# Minibinder mutations against DNA-3-methyladenine glycosylase II

The target is bacterial DNA-3-methyladenine glycosylase II.

Target sequence: MTHFLRNQADLEAALAELIRHDPRLQPVAEKAGPFDLRQREPGYAGLCAIVCGQQLSTASAAAIRARLLAAFQPFHHDTVRKARTDKLKRLGLSTAKIKAIREIGKAVADGAIDLNAVGEMDADVAHQALVALHGIGPWTADIYLLFCLGHADAFPAGDLAVQEAARIAFDLPKRPDAKALTKLAEAWRPWRGVAAHLLWAYYHVVKRREGISLEPGKAKPRAKSKTKTKTKTKSAPKKPKKPAIAKKAKRKKTNG

Starting binder: QEELSEEEFIQALAKEMAKDLKKEYGVSDDEFNFDTFDFDSDDDSEVARELKSFNFILRPRFLD

This is the structural model for those sequences.
Amino acid sequence: MTHFLRNQADLEAALAELIRHDPRLQPVAEKAGPFDLRQREPGYAGLCAIVCGQQLSTASAAAIRARLLAAFQPFHHDTVRKARTDKLKRLGLSTAKIKAIREIGKAVADGAIDLNAVGEMDADVAHQALVALHGIGPWTADIYLLFCLGHADAFPAGDLAVQEAARIAFDLPKRPDAKALTKLAEAWRPWRGVAAHLLWAYYHVVKRREGISLEPGKAKPRAKSKTKTKTKTKSAPKKPKKPAIAKKAKRKKTNG
Amino acid sequence: QEELSEEEFIQALAKEMAKDLKKEYGVSDDEFNFDTFDFDSDDDSEVARELKSFNFILRPRFLD
Repeated sequence: MTHFLRNQADLEAALAELIRHDPRLQPVAEKAGPFDLRQREPGYAGLCAIVCGQQLSTASAAAIRARLLAAFQPFHHDTVRKARTDKLKRLGLSTAKIKAIREIGKAVADGAIDLNAVGEMDADVAHQALVALHGIGPWTADIYLLFCLGHADAFPAGDLAVQEAARIAFDLPKRPDAKALTKLAEAWRPWRGVAAHLLWAYYHVVKRREGISLEPGKAKPRAKSKTKTKTKTKSAPKKPKKPAIAKKAKRKKTNG
Repeated sequence: QEELSEEEFIQALAKEMAKDLKKEYGVSDDEFNFDTFDFDSDDDSEVARELKSFNFILRPRFLD
């Protein structure tokens, strides 16, 4: 059964279910504190906004999205896919992004995919259907499912922030790669998307505390942070060599 | 003492992650320098692409 996060109440109920599936997430949720459900527009406009804005600065992504929405009213797969290449280039799109949004628009027009109904599928099936679209990789597919369709079980195992959050939350020696994180996330079915939202919120909170806790006149070694002492003692007989640094499960590009 | 703005905070996270990615991919400081990195460049190296996605998803209004 496919679950959806439509509003804050859905998120809160699904988070309780996730924690019942994996009680190890209870302290993670406590540290994250309450957080708002992030949602974005579904359908062709939503997917194209991700495709066109990904791999750009936040300001440039917002500017391109604004120009696209102003140029196409409504932003519809038929008008956008038929637009002239030079018009799309003047809006700031690369040749690769132009090809992607046209091919997506054609797939929608031909009925090869329904960008709303695809979210009713099992997460793995929906993921595969989206990755089959030209220009859509695994990360983009899962971001669309999570934020535009509210899919509760889509899981972006290749996302660096989710990977690092998992390392911190579970005291792992290294940042897990997509394969390792996919395996870890099996325990969270059918709520893996809820876990991703939680891990992003957790990451933000933990990093903000750690990164800004030092006062200028009271600077303290970061290695002596009370919340990090346990983690570091496991890695630290210390050694120079080691690089202490570790720190970590490094990200690996197996799929993503 | 003042807290970092959200933008400054996310930039600091990206810089920290860039160090980790450079080690992971075996990339030297001469090959990738975060202080001169342009998020809008056509650089599609593994480090650059991953940092761009990292920066994109962490913003509170990433599709706005």

All structures and changes in binding described here are computer predictions, not laboratory measurements.

## The Leu160 patch and the Tyr203–Arg208 helix

The first candidate, L21M/F54R, is predicted to bind far more weakly than its parent, the starting binder. In the parent, binder Leu21 and Phe54 both rest on target Leu160, and Phe54 also reaches Ala161 and Tyr203. The candidate has no reliable placement on the target. A charged arginine probably suits this hydrophobic patch poorly, though the methionine may contribute.

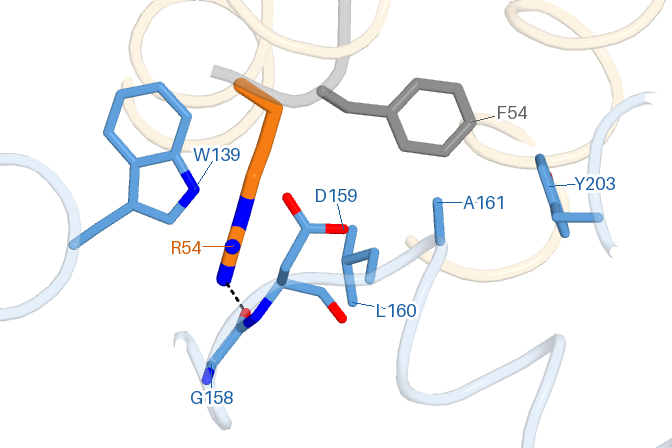
F54R near target Leu160, Ala161 and Tyr203, with the old side chain in gray, the new one in orange and target residues in blue. The close-ups each come from a single predicted structure, whose polar contacts are dashed; the text goes by what most predictions agree on, which may be fewer bonds.

F9Q also gives much weaker predicted binding. Phe9, in the binder's first helix, lies against target His204, Lys207 and Arg208, and with glutamine the binding mode becomes uncertain. Lysine and arginine have long hydrocarbon stems, which an aromatic ring likely covers better than a polar amide does.

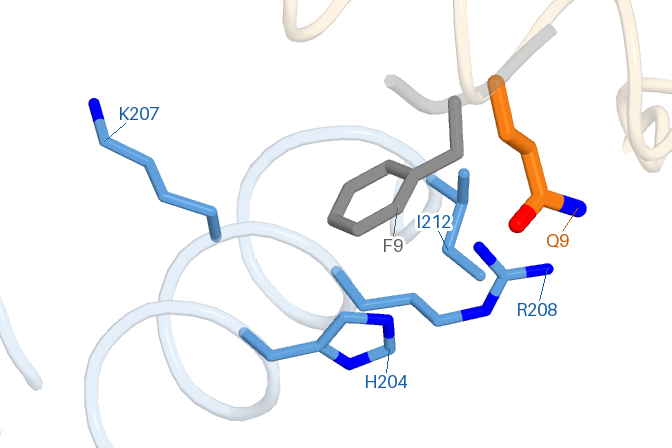
F9Q overlaid on the parent's pose, beside target His204, Lys207 and Arg208.

With F54A/R59T, the binder is expected to hold far more weakly. Alanine removes the ring that meets target Leu160, Ala161 and Tyr203, while threonine shortens the side chain touching target Thr58. No dependable complex emerges. Lost hydrophobic packing is a plausible cause, but the two effects cannot be separated.

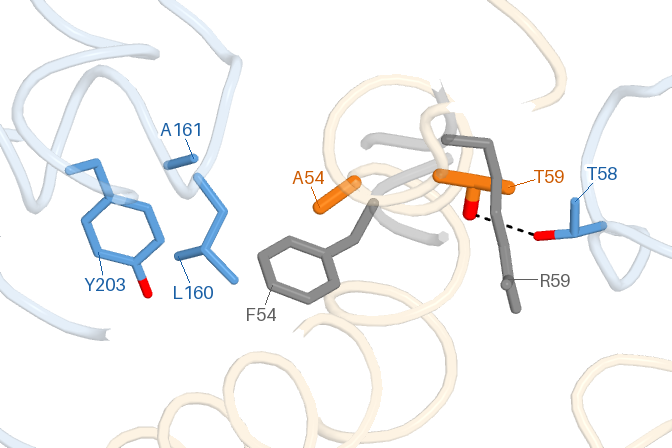
F54A/R59T with target Thr58, Leu160, Ala161 and Tyr203.

K23A/L58Y is predicted to bind more weakly. Binder position 23 makes no lasting contact in either form. Leu58 touches target Tyr203, whereas tyrosine also reaches Ala161 and His204 and hydrogen-bonds to the Trp200 backbone. The binder shifts and gains contacts with target Ile212 and Gly53, but its Ile57 leaves Ile143 and Phe147, and its Asp20 loses a salt bridge to Arg175. The larger ring may disturb more useful packing than it adds.

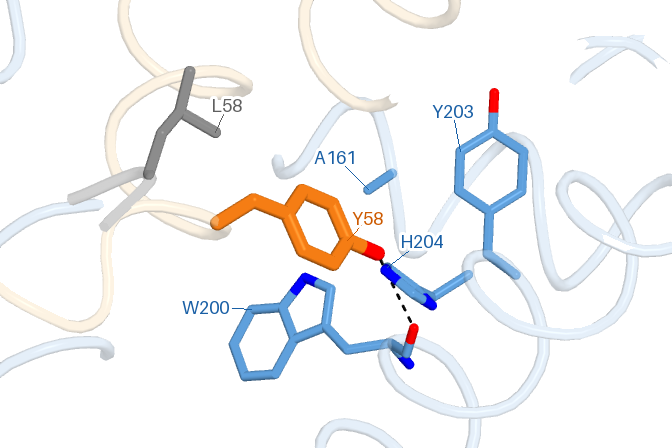
L58Y among target Ala161, Trp200, Tyr203 and His204.

Y25N leaves predicted binding about the same and is not kept. Neither side chain steadily touches the target. The pose moves and binder Asp20 again parts from target Arg175, which suggests that this salt bridge is dispensable.

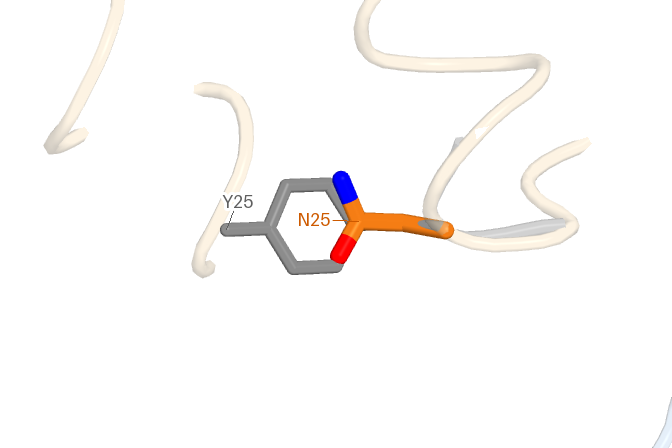
Y25N with the parent overlaid on the new pose and no target residue close enough to show.

The E3M/F39I candidate is modelled as binding far more weakly. Both positions lie in binder loops, with Glu3 against target Ile212 and Phe39 against target Ser57. The candidate cannot be placed with confidence, so the contacts do not reveal which mutation is responsible.

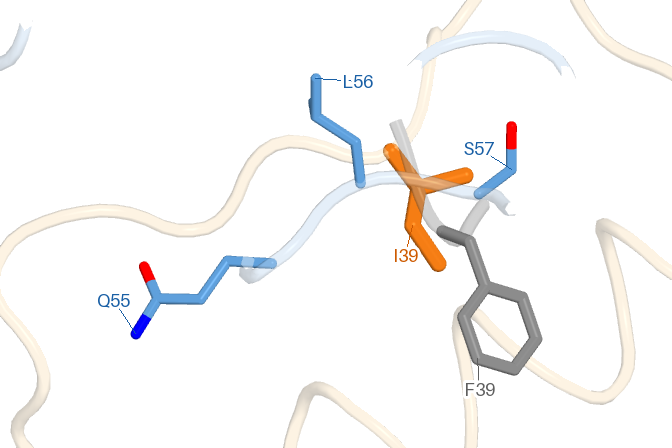
F39I overlaid on the parent's pose, near target Gln55, Leu56 and Ser57.

F9D weakens predicted binding sharply. The aspartate forms a salt bridge with target Arg208, but the ring's packing is gone. As the binder shifts, its Leu4 and Glu6 lose their bonds to Arg208 and its Glu16 loses Lys207, although its Leu63 picks up target Ala61 and Arg65. Taken with F9Q, this suggests that position 9 needs a broad nonpolar surface more than a complementary charge.

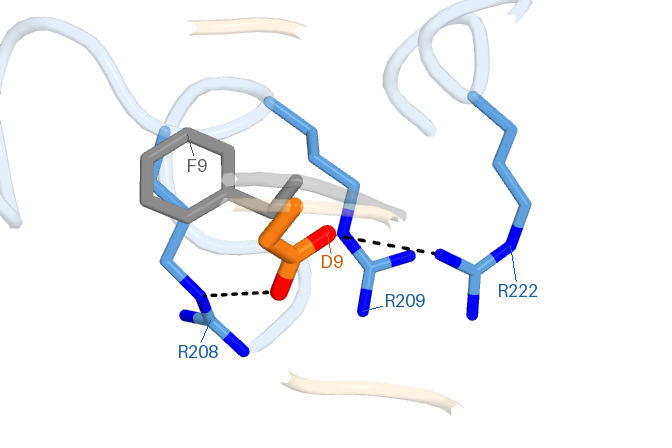
F9D near target Arg208, Arg209 and Arg222, with the parent overlaid on the new pose.

## The Trp139 surface and the Lys207 flank

V27L/I57F is predicted to bind much more weakly. Binder position 27 has no steady target contact before or after. Phe57, in the second helix, meets the same target residues as Ile57 (Trp139, Ile143, Phe147 and Trp200), but the pose shifts and the backbone hydrogen bond to target Arg38 disappears. The ring may be too bulky to seat the helix well, though V27L is not ruled out.

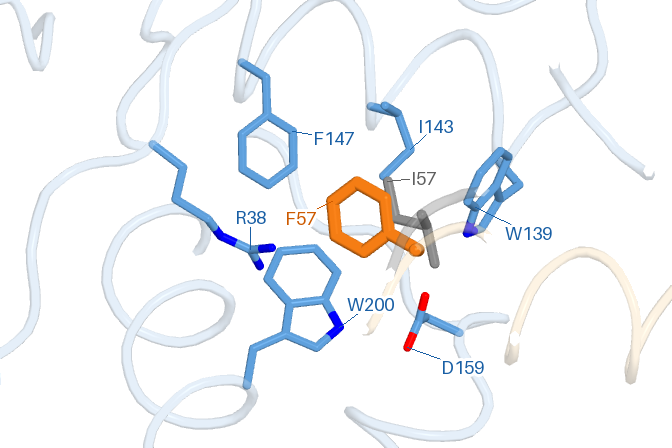
I57F with target Arg38, Trp139, Ile143, Phe147 and Trp200.

For E16Q/F56I, computed binding is far weaker, and no trustworthy pose is found. Glutamine removes the charge that pairs binder Glu16 with target Lys207. Isoleucine replaces a flat ring lying across target Ile50, Gly53, Gln54 and Trp139. Either loss could account for the result.

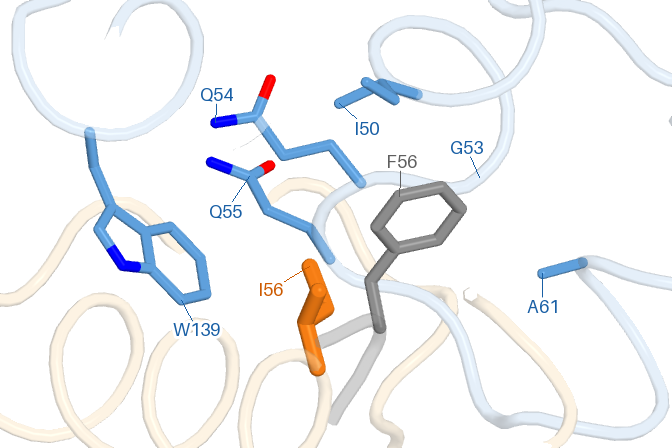
F56I beside target Ile50, Gly53, Gln54 and Trp139.

L13M is expected to bind more weakly than the parent. Methionine keeps leucine's contacts with target Tyr203 and Lys207, but the binder moves and its Leu4 loses a backbone hydrogen bond to target Arg208. Branched leucine may brace the first helix better than the more flexible methionine.

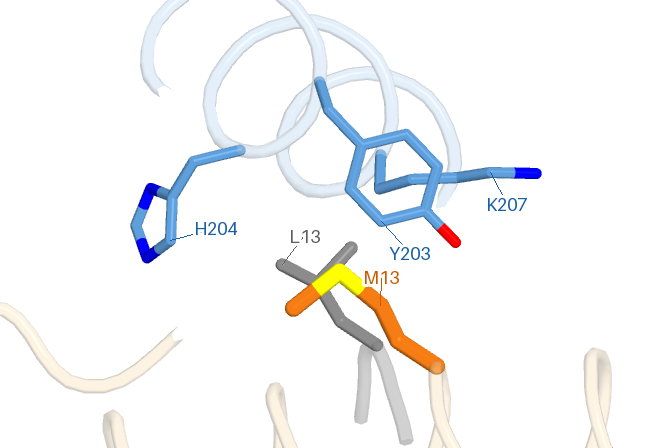
L13M next to target Tyr203, His204 and Lys207.

F62W makes no appreciable difference to predicted binding, so the parent stays. Binder Phe62 sits against target Arg40, Ile143 and Phe147. In a shifted pose, tryptophan trades Phe147 for Ile50 and adds a backbone hydrogen bond to Arg40, apparently an even exchange.

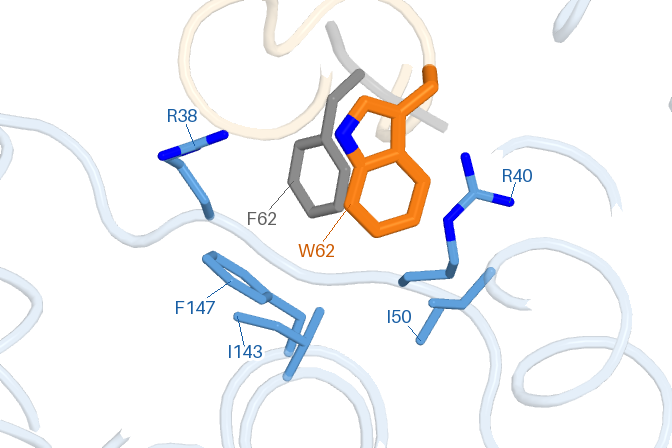
F62W with target Arg40, Ile50, Ile143 and Phe147.

## Along the binder's second helix

R59Q is predicted to bind more tightly and becomes the parent. Glutamine touches target Thr58 just as arginine does, and a shift in pose brings binder Arg61 against Thr58 too. That added contact may help, as may the removal of a positive charge from a binder facing a target rich in basic residues.

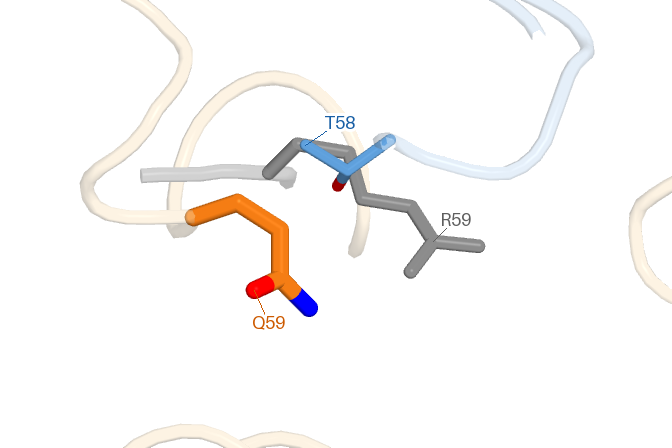
R59Q beside target Thr58.

S53Q/Q59H tightens predicted binding further, and both mutations are carried forward. Gln53 keeps serine's contact with target Trp139 while offering a longer side chain. His59 stays against target Thr58 and adds a hydrogen bond to it. The binder shifts, its Arg49 gaining a backbone hydrogen bond to target Gln55 and its Arg61 leaving Thr58. The new polar bonds are a plausible explanation, but neither mutation is tested alone.

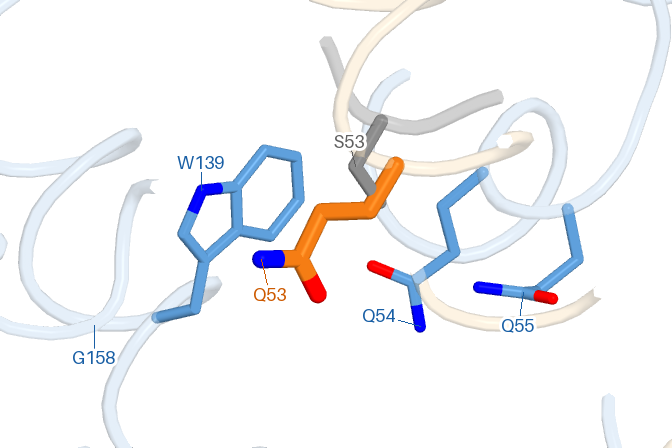
S53Q near target Gln54, Gln55 and Trp139.

Against this new parent, L13A/F54Q is predicted to bind far more weakly. Alanine trims the side chain resting on target Tyr203 and Lys207, and glutamine replaces the ring on Leu160, Ala161 and Tyr203 with a polar group. The complex becomes uncertain, perhaps because both binder helices lose their packing around Tyr203 at once.

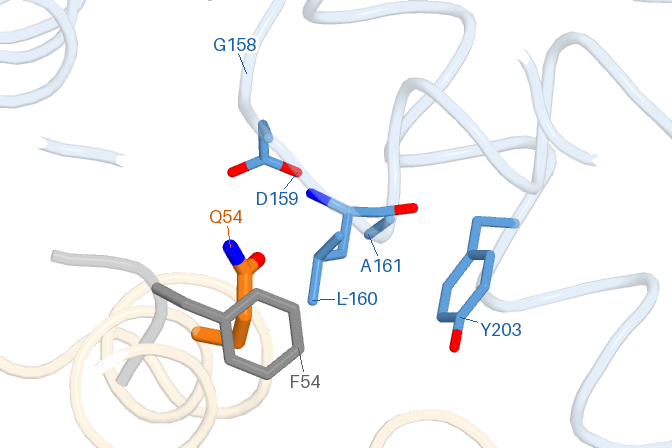
F54Q with target Leu160, Ala161 and Tyr203.

Q1I/F54R likewise yields much weaker computed binding, with no reliable pose. Binder Gln1 has no steady contact in this parent, so suspicion falls on the arginine at the target's Leu160 patch. Every candidate that replaces Phe54 fares badly, although each carries a second mutation.

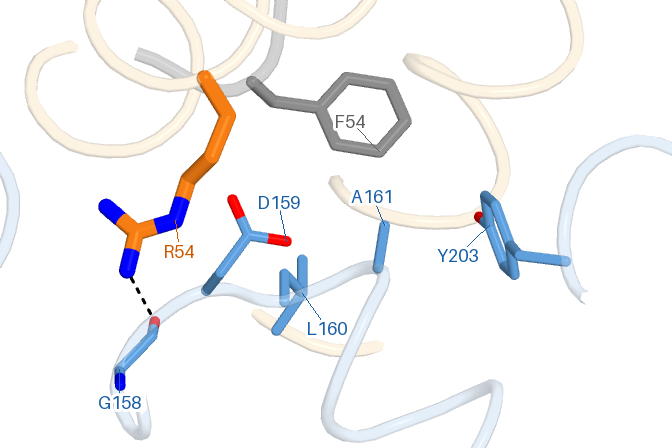
F54R near target Asp159, Leu160, Ala161 and Tyr203.

With E46P, predicted binding is essentially unchanged, and the mutation is dropped. Neither residue makes a lasting target contact from this spot in the binder's second helix. Proline often disrupts helices, yet it seems tolerated here despite a shift in pose.

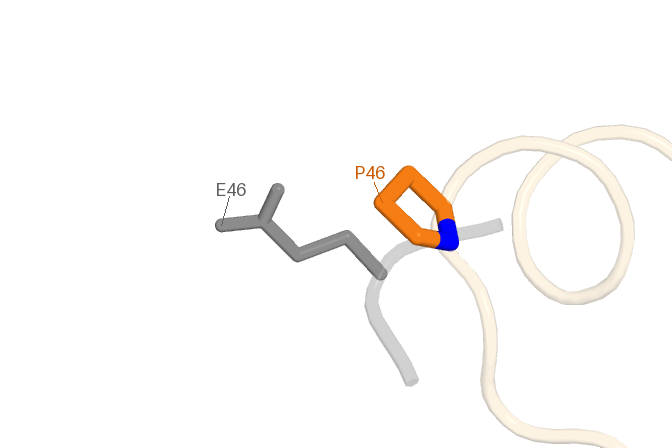
E46P, with no target residue near enough to draw.

F56Y/P60L is predicted to bind more tightly and is kept. The binder adopts a different pose, in which Tyr56 retains target Gly53 and Trp139, gives up Ile50 and Gln54, and gains Ile143. Pro60 has no steady contact, whereas Leu60 lies against target Arg40 and Phe147 and makes a backbone hydrogen bond to Arg38. Binder Phe62 now sits on target Trp200, Ala201 and His204. Replacing proline may regularize the helix while adding hydrophobic surface, but the gain belongs to the pair.

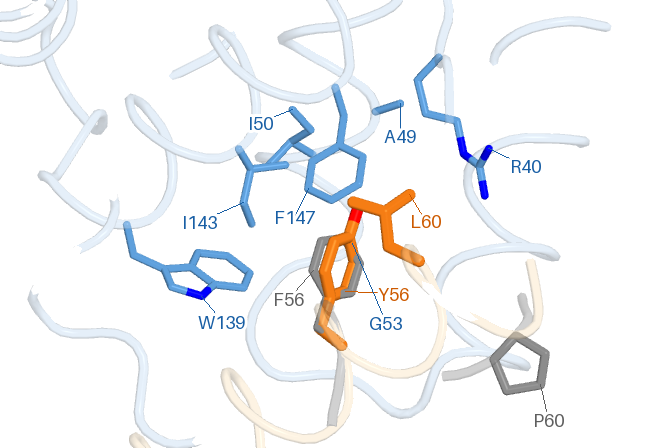
F56Y/P60L with target Arg40, Gly53, Trp139, Ile143 and Phe147, the parent overlaid on the new pose.

## The whole interface

The best design carries S53Q/F56Y/R59H/P60L. It is predicted to bind far more tightly than the starting binder, with a confidently modelled interface.

Final sequence: QEELSEEEFIQALAKEMAKDLKKEYGVSDDEFNFDTFDFDSDDDSEVARELKQFNYILHLRFLD

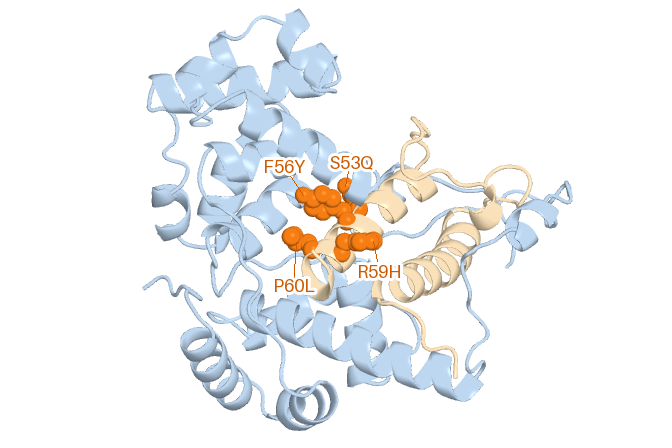
The final complex, with the target in pale blue, the binder in pale orange and side chains that differ from the start as orange spheres.

The predictions favor a binder with hydrophobic anchors on both helices. On the first, they favor an aromatic ring at position 9 against target His204, Lys207 and Arg208, and leucine at 13 against Tyr203. On the second, where the evidence comes mostly from paired mutations, they favor phenylalanine at 54 on the target's Leu160 patch, an aromatic at 56 and isoleucine at 57 around Trp139, and leucine at 60 by Phe147. Position 62 accepts phenylalanine or tryptophan, at least in the earlier pose.

Around that core, the preferred design has glutamine at 53 and, at 59, a histidine able to hydrogen-bond to target Thr58. It also keeps binder Glu6, Glu16 and Glu24 paired with target Arg208, Lys207 and Arg175. The predictions argue against polar or acidic residues at 9 and methionine at 13 and, less directly, against small, polar or charged residues at 54 and aromatic rings at 57 or 58.